The target was a bacterial enzyme, 6-carboxy-5,6,7,8-tetrahydropterin synthase. The site lay across two loops and the helices beside them, where charged and polar side chains mingled with hydrophobic ones. The binder was an antibody Fv. Every structure and every change in binding described here was computed, and none was measured.

Target sequence: MPGIYDICVQDHFAAAHSLRGYDGNCSNLHGHNWVIEAHIRCTKLNQLGMGIDFRDVKGVVKDVLSKLDHTNLNEVAEFGSINPTAENLAKFLYSELSRRLNTEFIKVQKIMVFESPGCGSSYQEI

Starting design: VH: QITLKESGPTLVKPTQTLTLTCSFSGFSLSNPNVAVGWIRQPPGKALEWLALIRWNDNTLHTTSLKTRLTISKDTSKNQVVLTMTNMDPVDTATYYCARIVLSEESGGSIFDIWGQGTTVTVSS VL: ELVLTQPPSVSAAPGQKVTISCSGSSSKLERYGVSWYQQLPGTAPKLLIYDNNERPSGIPDRFSGSKSGTSATLGITGLQTGDEADYYCGTLKITLGVGVFGGGTELTVL

Residues are numbered sequentially along each chain, not by an antibody scheme. Binder residues are marked heavy or light, and all others belong to the target.

In the starting model, heavy R54, N56 and N58 of CDR-H2 hydrogen-bonded to the target stretch from R99 to N102, and heavy N33 of CDR-H1 held target E104. CDR-H3 reached both the K44–N46 loop and the T103 and F105 side chains. Light R31, Y32 and L96 gathered around target D56, while light T95 rested on target L101.

The first round tested heavy L102→T, which was predicted to impair engagement with the target. The leucine, in CDR-H3, had lain against T103 and F105, and with threonine the complex could not be modelled reliably. A shorter, more polar side chain probably covered this patch too poorly. The starting design was retained.

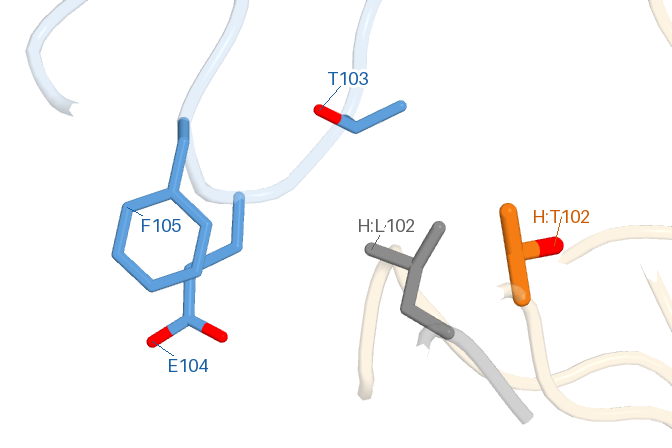
Heavy L102→T beside target T103, E104 and F105, with the old side chain in gray, the new one in orange and target residues in blue. The close-ups each come from a single predicted structure, whose polar contacts are dashed; the text follows the consensus of the predictions, so the two can differ.

In the second round, the binder bearing light T95→F outperformed the starting design in the predictions. Where the CDR-L3 threonine had met only L101, phenylalanine packed against I52, L101 and T103, and its backbone hydrogen-bonded to R100. The ring plausibly filled a largely hydrophobic recess. The pose also shifted: heavy P32 met T103, light L96 met G59, and heavy E104 formed a salt bridge with K44. In exchange, heavy E105 left F105, heavy S106 lost a hydrogen bond to N46, and light R31 lost its salt bridge with D53. The mutation was carried forward.

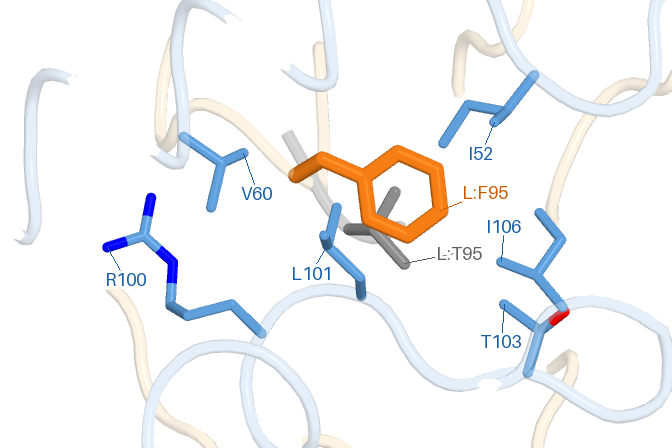
Light T95→F among target I52, V60, R100, L101, T103 and I106.

Incorporating heavy P32→S and heavy G107→K in the third round reduced the predicted affinity. The CDR-H1 serine stayed against T103 but traded packing on target E104 for a hydrogen bond to its backbone. In CDR-H3, glycine had only grazed D56, and lysine did no more at L48. Losing proline's rigidity or adding a poorly engaged charge could have been the cost, and neither mutation was kept.

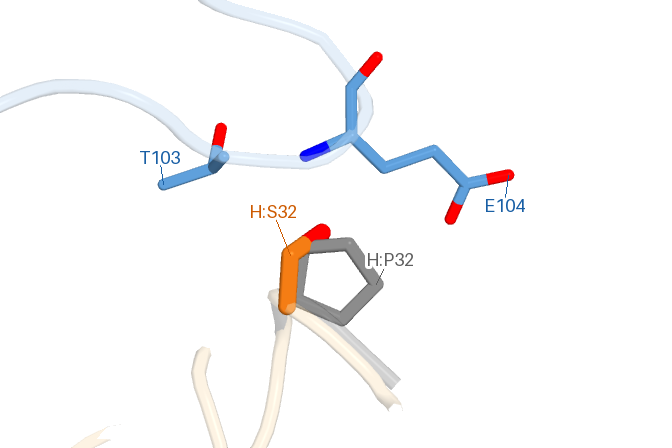
Heavy P32→S beside target T103 and E104.

The fourth round combined heavy W55→Y, E105→P and G107→F, and was flagged as probably tighter in modelled binding than the best design so far. In CDR-H2, tyrosine hydrogen-bonded to the backbone of N102, a residue the tryptophan had scarcely reached. Proline preserved the packing on Q47 and added a hydrogen bond between the two backbones. Phenylalanine, replacing a nearly idle glycine, lay along K44, L45 and N46. A stiffer CDR-H3 with more surface to bury may have suited this loop, although no single mutation could be credited. All three were carried forward.

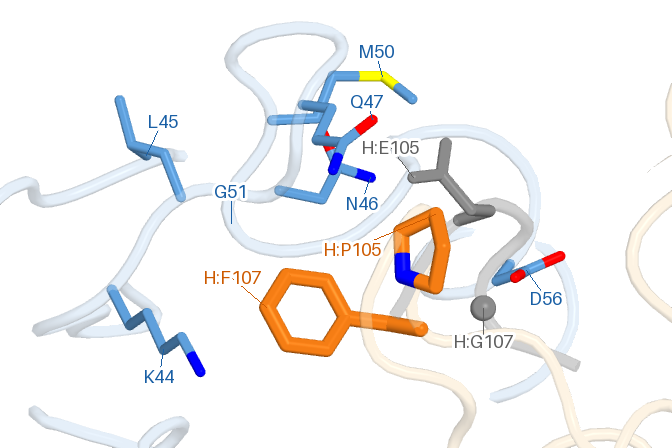
Heavy G107→F and E105→P with the target's K44–Q47 stretch, M50, G51 and D56.

With light R31→Y and light F95→S, in the fifth round, the binder was expected to bind far less strongly. The CDR-L1 arginine had packed against R55 despite their like charges, and the phenylalanine had sat among I52, L101 and T103. No dependable placement emerged for the variant. Removal of the ring was a plausible cause, though the tyrosine could have contributed, and both mutations were discarded.

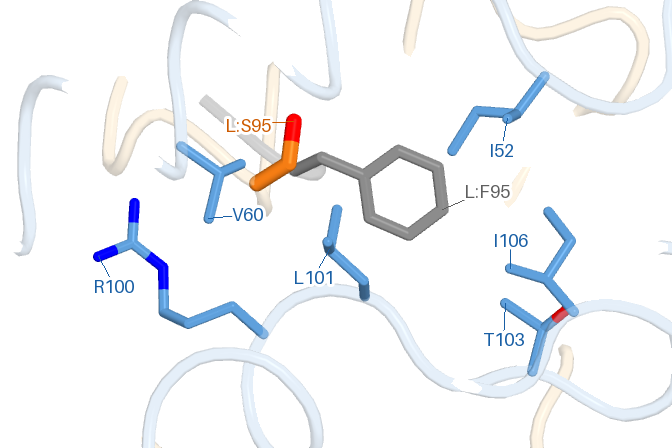
Light F95→S among target I52, V60, R100, L101, T103 and I106.

In the sixth round, the computed affinity of the heavy D57→F and light F95→I variant decreased sharply. Isoleucine retained only the contact with L101, which suggested that hydrophobicity could not substitute for the reach of a ring. The CDR-H2 aspartate had brushed R99, whereas its replacement found no lasting partner, and heavy Y55 lost its bond to N102. The pair was rejected.

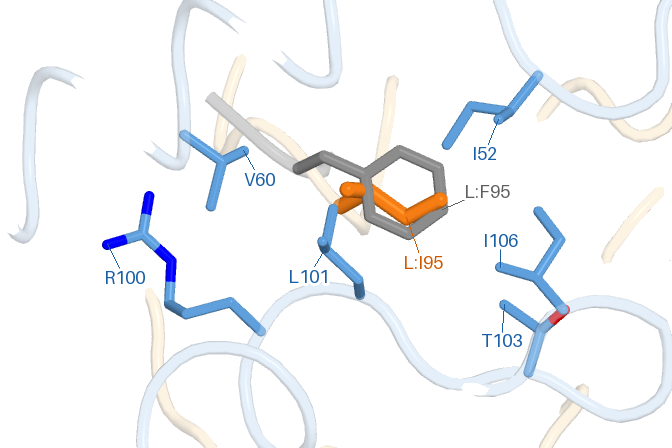
Light F95→I among target I52, V60, R100, L101, T103 and I106.

When the binder took on heavy L60→F in the seventh round, its predicted engagement was essentially preserved. The larger CDR-H2 side chain packed against R100, which leucine had hardly touched, but heavy N58 lost its own packing there. One contact appeared to offset the other, and the best design so far stood unchanged.

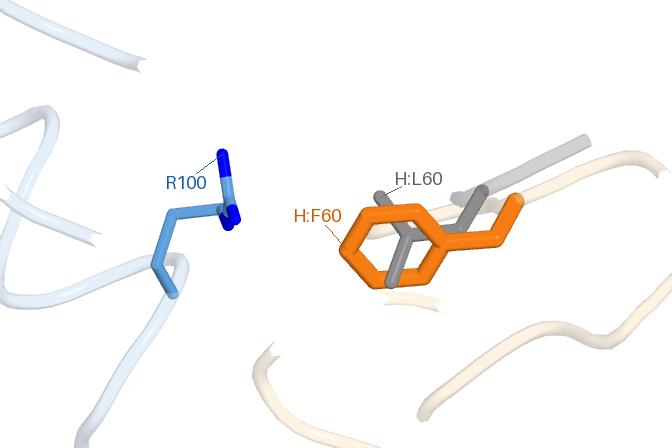
Heavy L60→F beside target R100.

In the eighth round, the binder bearing light K93→Y and light F95→E was predicted to underperform the best design so far by a wide margin. These CDR-L3 mutations removed both a salt bridge with D56 and the ring beside I52 and L101, and the resulting pose was too uncertain to interpret. A carboxylate would probably be costly to bury there, but the two effects could not be separated. Neither mutation was kept.

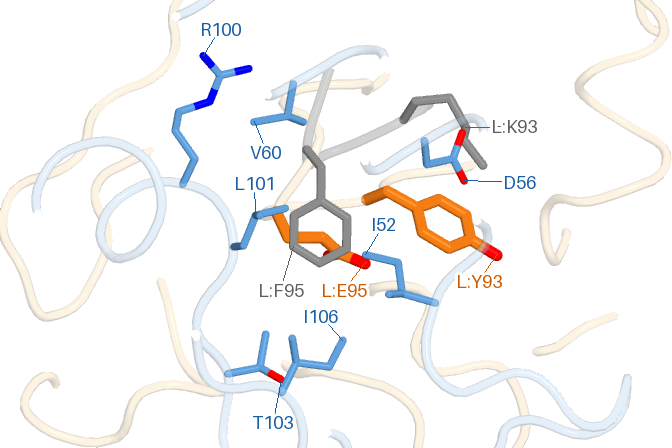
Light F95→E and K93→Y with target residues including I52, D56, L101 and T103.

Incorporating heavy N58→D and heavy L102→Y in the ninth round lowered the modelled affinity. Aspartate kept the packing on R99 and R100 and added a salt bridge with R99, while tyrosine met T103 as leucine had. Light R31 also regained its bridge with D53. However, heavy P105 lost its backbone bond to Q47, and heavy F107 came away from K44 and L45. This loosening of CDR-H3 may have outweighed the new charge pairs, and the variant was set aside.

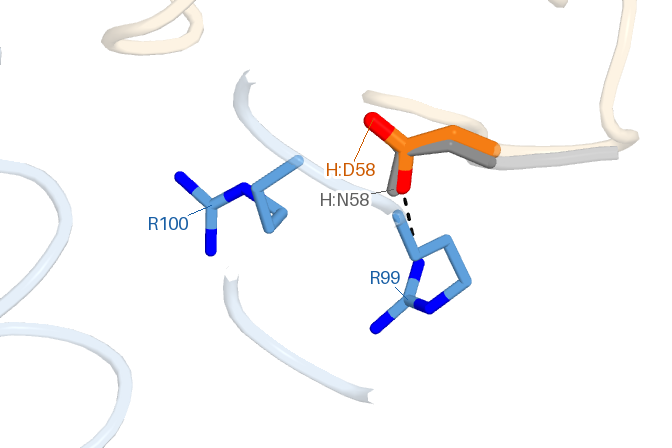
Heavy N58→D beside target R99 and R100.

The tenth round paired heavy N56→Y with light R31→D, and the prediction marked it as probably looser than the best design so far. The asparagine had hydrogen-bonded to the backbone of R99, whereas tyrosine bonded to R99 through its own backbone and leaned on R99 and N102. Aspartate turned the like-charge contact with R55 into a salt bridge. Both changes looked favorable locally, and apart from the loss of the bond between heavy Y55 and N102, the contacts did not explain the result. Neither was adopted.

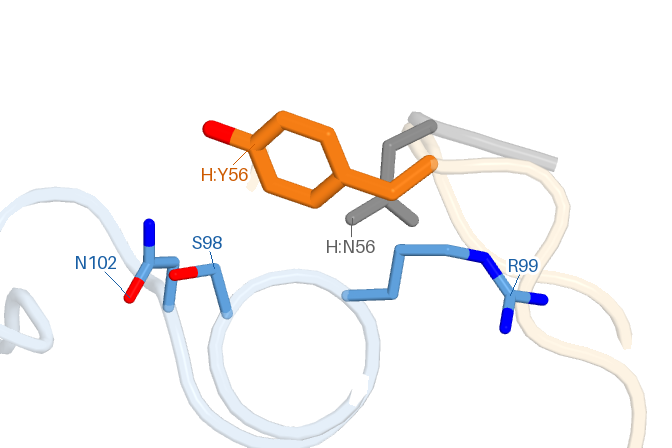
Heavy N56→Y beside target S98, R99 and N102.

Given heavy N56→W, heavy S106→Y and light K93→Y in the eleventh round, the binder was predicted to bind much less strongly. Tryptophan packed against R99 and bonded to it through its own backbone. In CDR-H3, the serine's backbone bond to N46 gave way to tyrosine packing and hydrogen bonding at Q47. Light Y93 lay against D56 but offered a hydrogen bond in place of the salt bridge. Heavy P32 also left target E104, and heavy Y55 again lost its bond to N102. The added bulk may have displaced useful polar contacts, and the set was dropped.

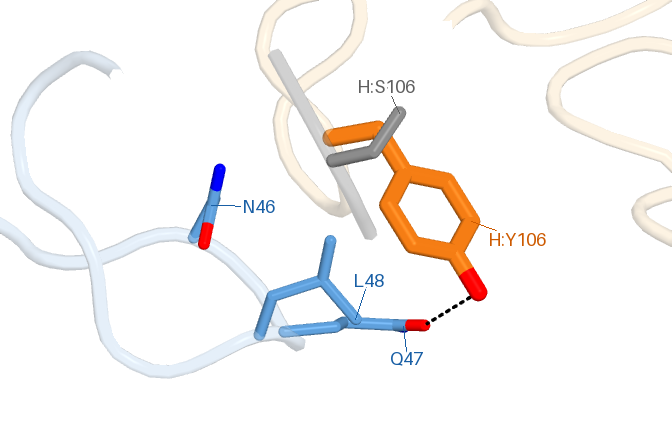
Heavy S106→Y beside target N46, Q47 and L48.

In the twelfth round, the predicted affinity of the heavy L60→F and heavy L102→F variant increased. Heavy F60 again settled on R100, this time without displacing heavy N58, and heavy F102 took over the leucine's contact with T103. Because heavy L60→F alone had been neutral in the same background, the gain pointed to heavy L102→F, by itself or in concert with its partner. The ring may have covered T103 more fully, although it reached no new residue. Both mutations were carried forward.

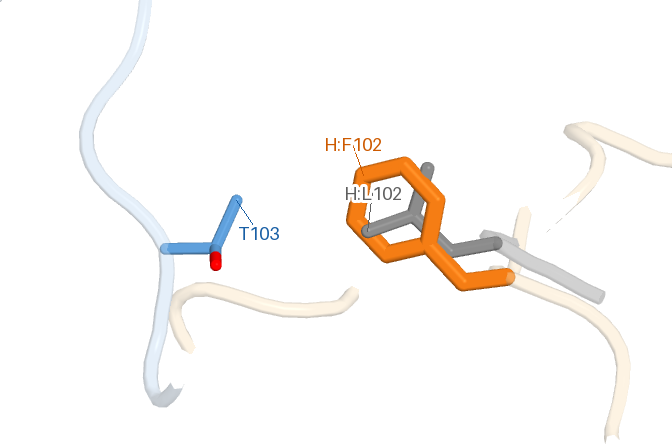
Heavy L102→F beside target T103.

Taking on heavy N33→Q, heavy N56→A and light R31→K in the thirteenth round was expected to impair engagement. Glutamine kept the bond to the backbone of target E104 but lost the one to its side chain, packing instead against that residue and F105. Alanine rested on R99 and bonded to it through its own backbone, while lysine reproduced the like-charge contact with R55. Heavy N58 gained a bond to the R99 backbone, but light F95 lost a contact it had by then made with I106. The short asparagines may have fitted this surface better, though neither was tested alone. The mutations were not retained.

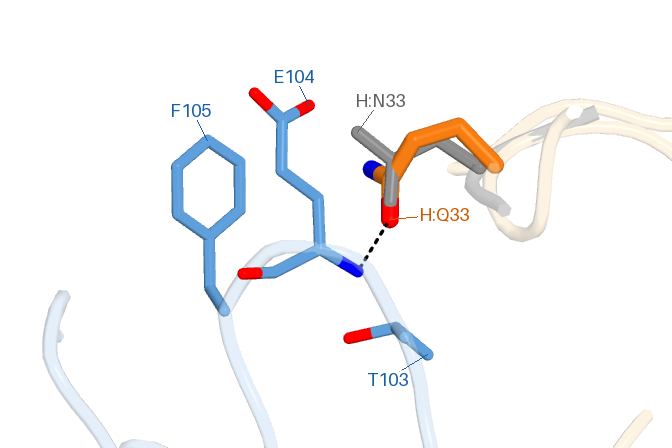
Heavy N33→Q beside target T103, E104 and F105.

In the fourteenth round, the binder bearing heavy V34→M and light F95→T greatly underperformed the best design so far in computed binding. Heavy position 34 had no persistent target contact with either side chain. The restored threonine only skimmed V60, R100, L101 and T103, where the ring had packed against I52, L101, T103 and I106. Heavy N33 gained packing on target E104, but heavy Y55, N58 and P105 all lost contacts. Loss of the ring was the likeliest cause, although an indirect effect of methionine remained possible. The pair was rejected.

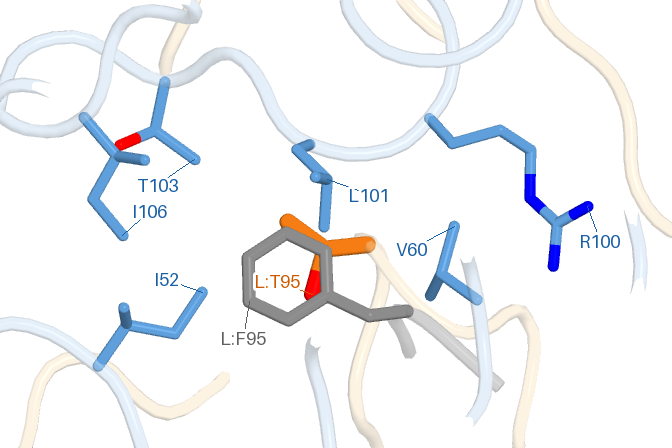
Light F95→T among target I52, V60, R100, L101, T103 and I106.

Incorporating heavy Y55→L and heavy N56→W in the fifteenth round greatly reduced the predicted affinity. Leucine, lacking a hydroxyl, gave up the bond to the N102 backbone and merely grazed R99. Tryptophan exchanged the asparagine's bond to the R99 backbone for one from its own backbone, and packed against R99 and N102. Heavy N33 and light L96 gained packing on target E104 and D56, respectively. The extra packing apparently could not replace the original hydrogen bonds, and neither mutation was kept.

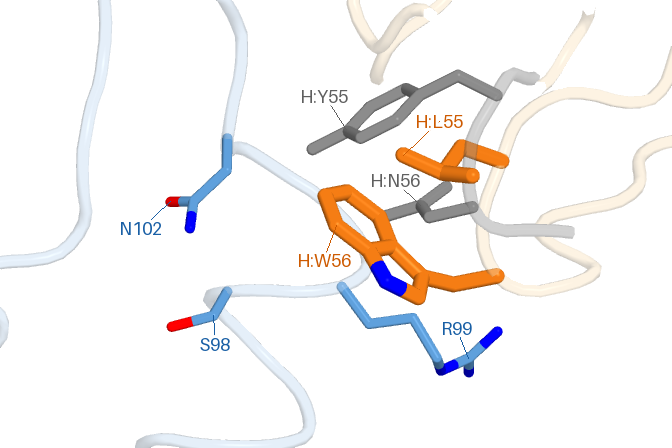
Heavy N56→W and Y55→L beside target S98, R99 and N102.

The best design overall was therefore that of the twelfth round, carrying light T95→F and heavy W55→Y, L60→F, L102→F, E105→P and G107→F. It was predicted to bind far better than the starting design, and its interface was modelled with confidence.

Final design: VH: QITLKESGPTLVKPTQTLTLTCSFSGFSLSNPNVAVGWIRQPPGKALEWLALIRYNDNTFHTTSLKTRLTISKDTSKNQVVLTMTNMDPVDTATYYCARIVFSEPSFGSIFDIWGQGTTVTVSS VL: ELVLTQPPSVSAAPGQKVTISCSGSSSKLERYGVSWYQQLPGTAPKLLIYDNNERPSGIPDRFSGSKSGTSATLGITGLQTGDEADYYCGTLKIFLGVGVFGGGTELTVL

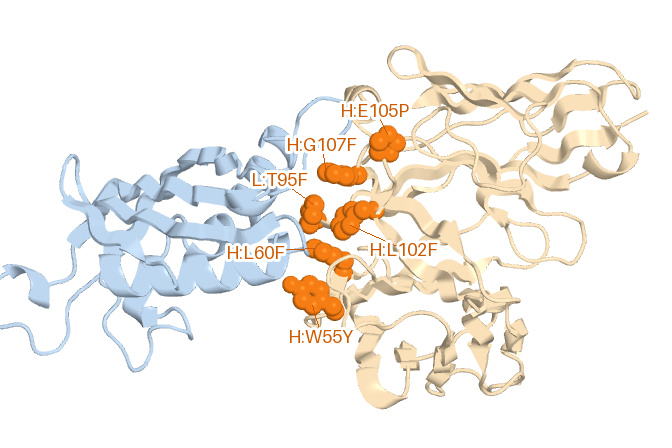
The whole final complex, with the target in pale blue, the binder in pale orange and side chains that differ from the start as orange spheres.

Taken together, the predictions most clearly favored phenylalanine at light 95, set among I52, L101, T103 and I106. They also favored a hydrophobic ring at heavy 102 over T103, accompanied by heavy F60 on R100. Heavy P105 and F107 along the K44–Q47 loop were favored as a group with heavy Y55, which bonded to the N102 backbone. Around these, the preferred design kept short amides at heavy 33, 56 and 58, hydrogen bonds from heavy R54 to the target backbone, and salt bridges from light K93 to D56 and from heavy E104 to K44. The predictions disfavored threonine at heavy 102 and every combination that put a small, aliphatic or acidic residue at light 95, replaced heavy N56 or light K93, or broke the heavy Y55 bond. New salt bridges and added bulk brought no predicted gain when they cost the hydrogen bonds to the backbones of N102 or Q47.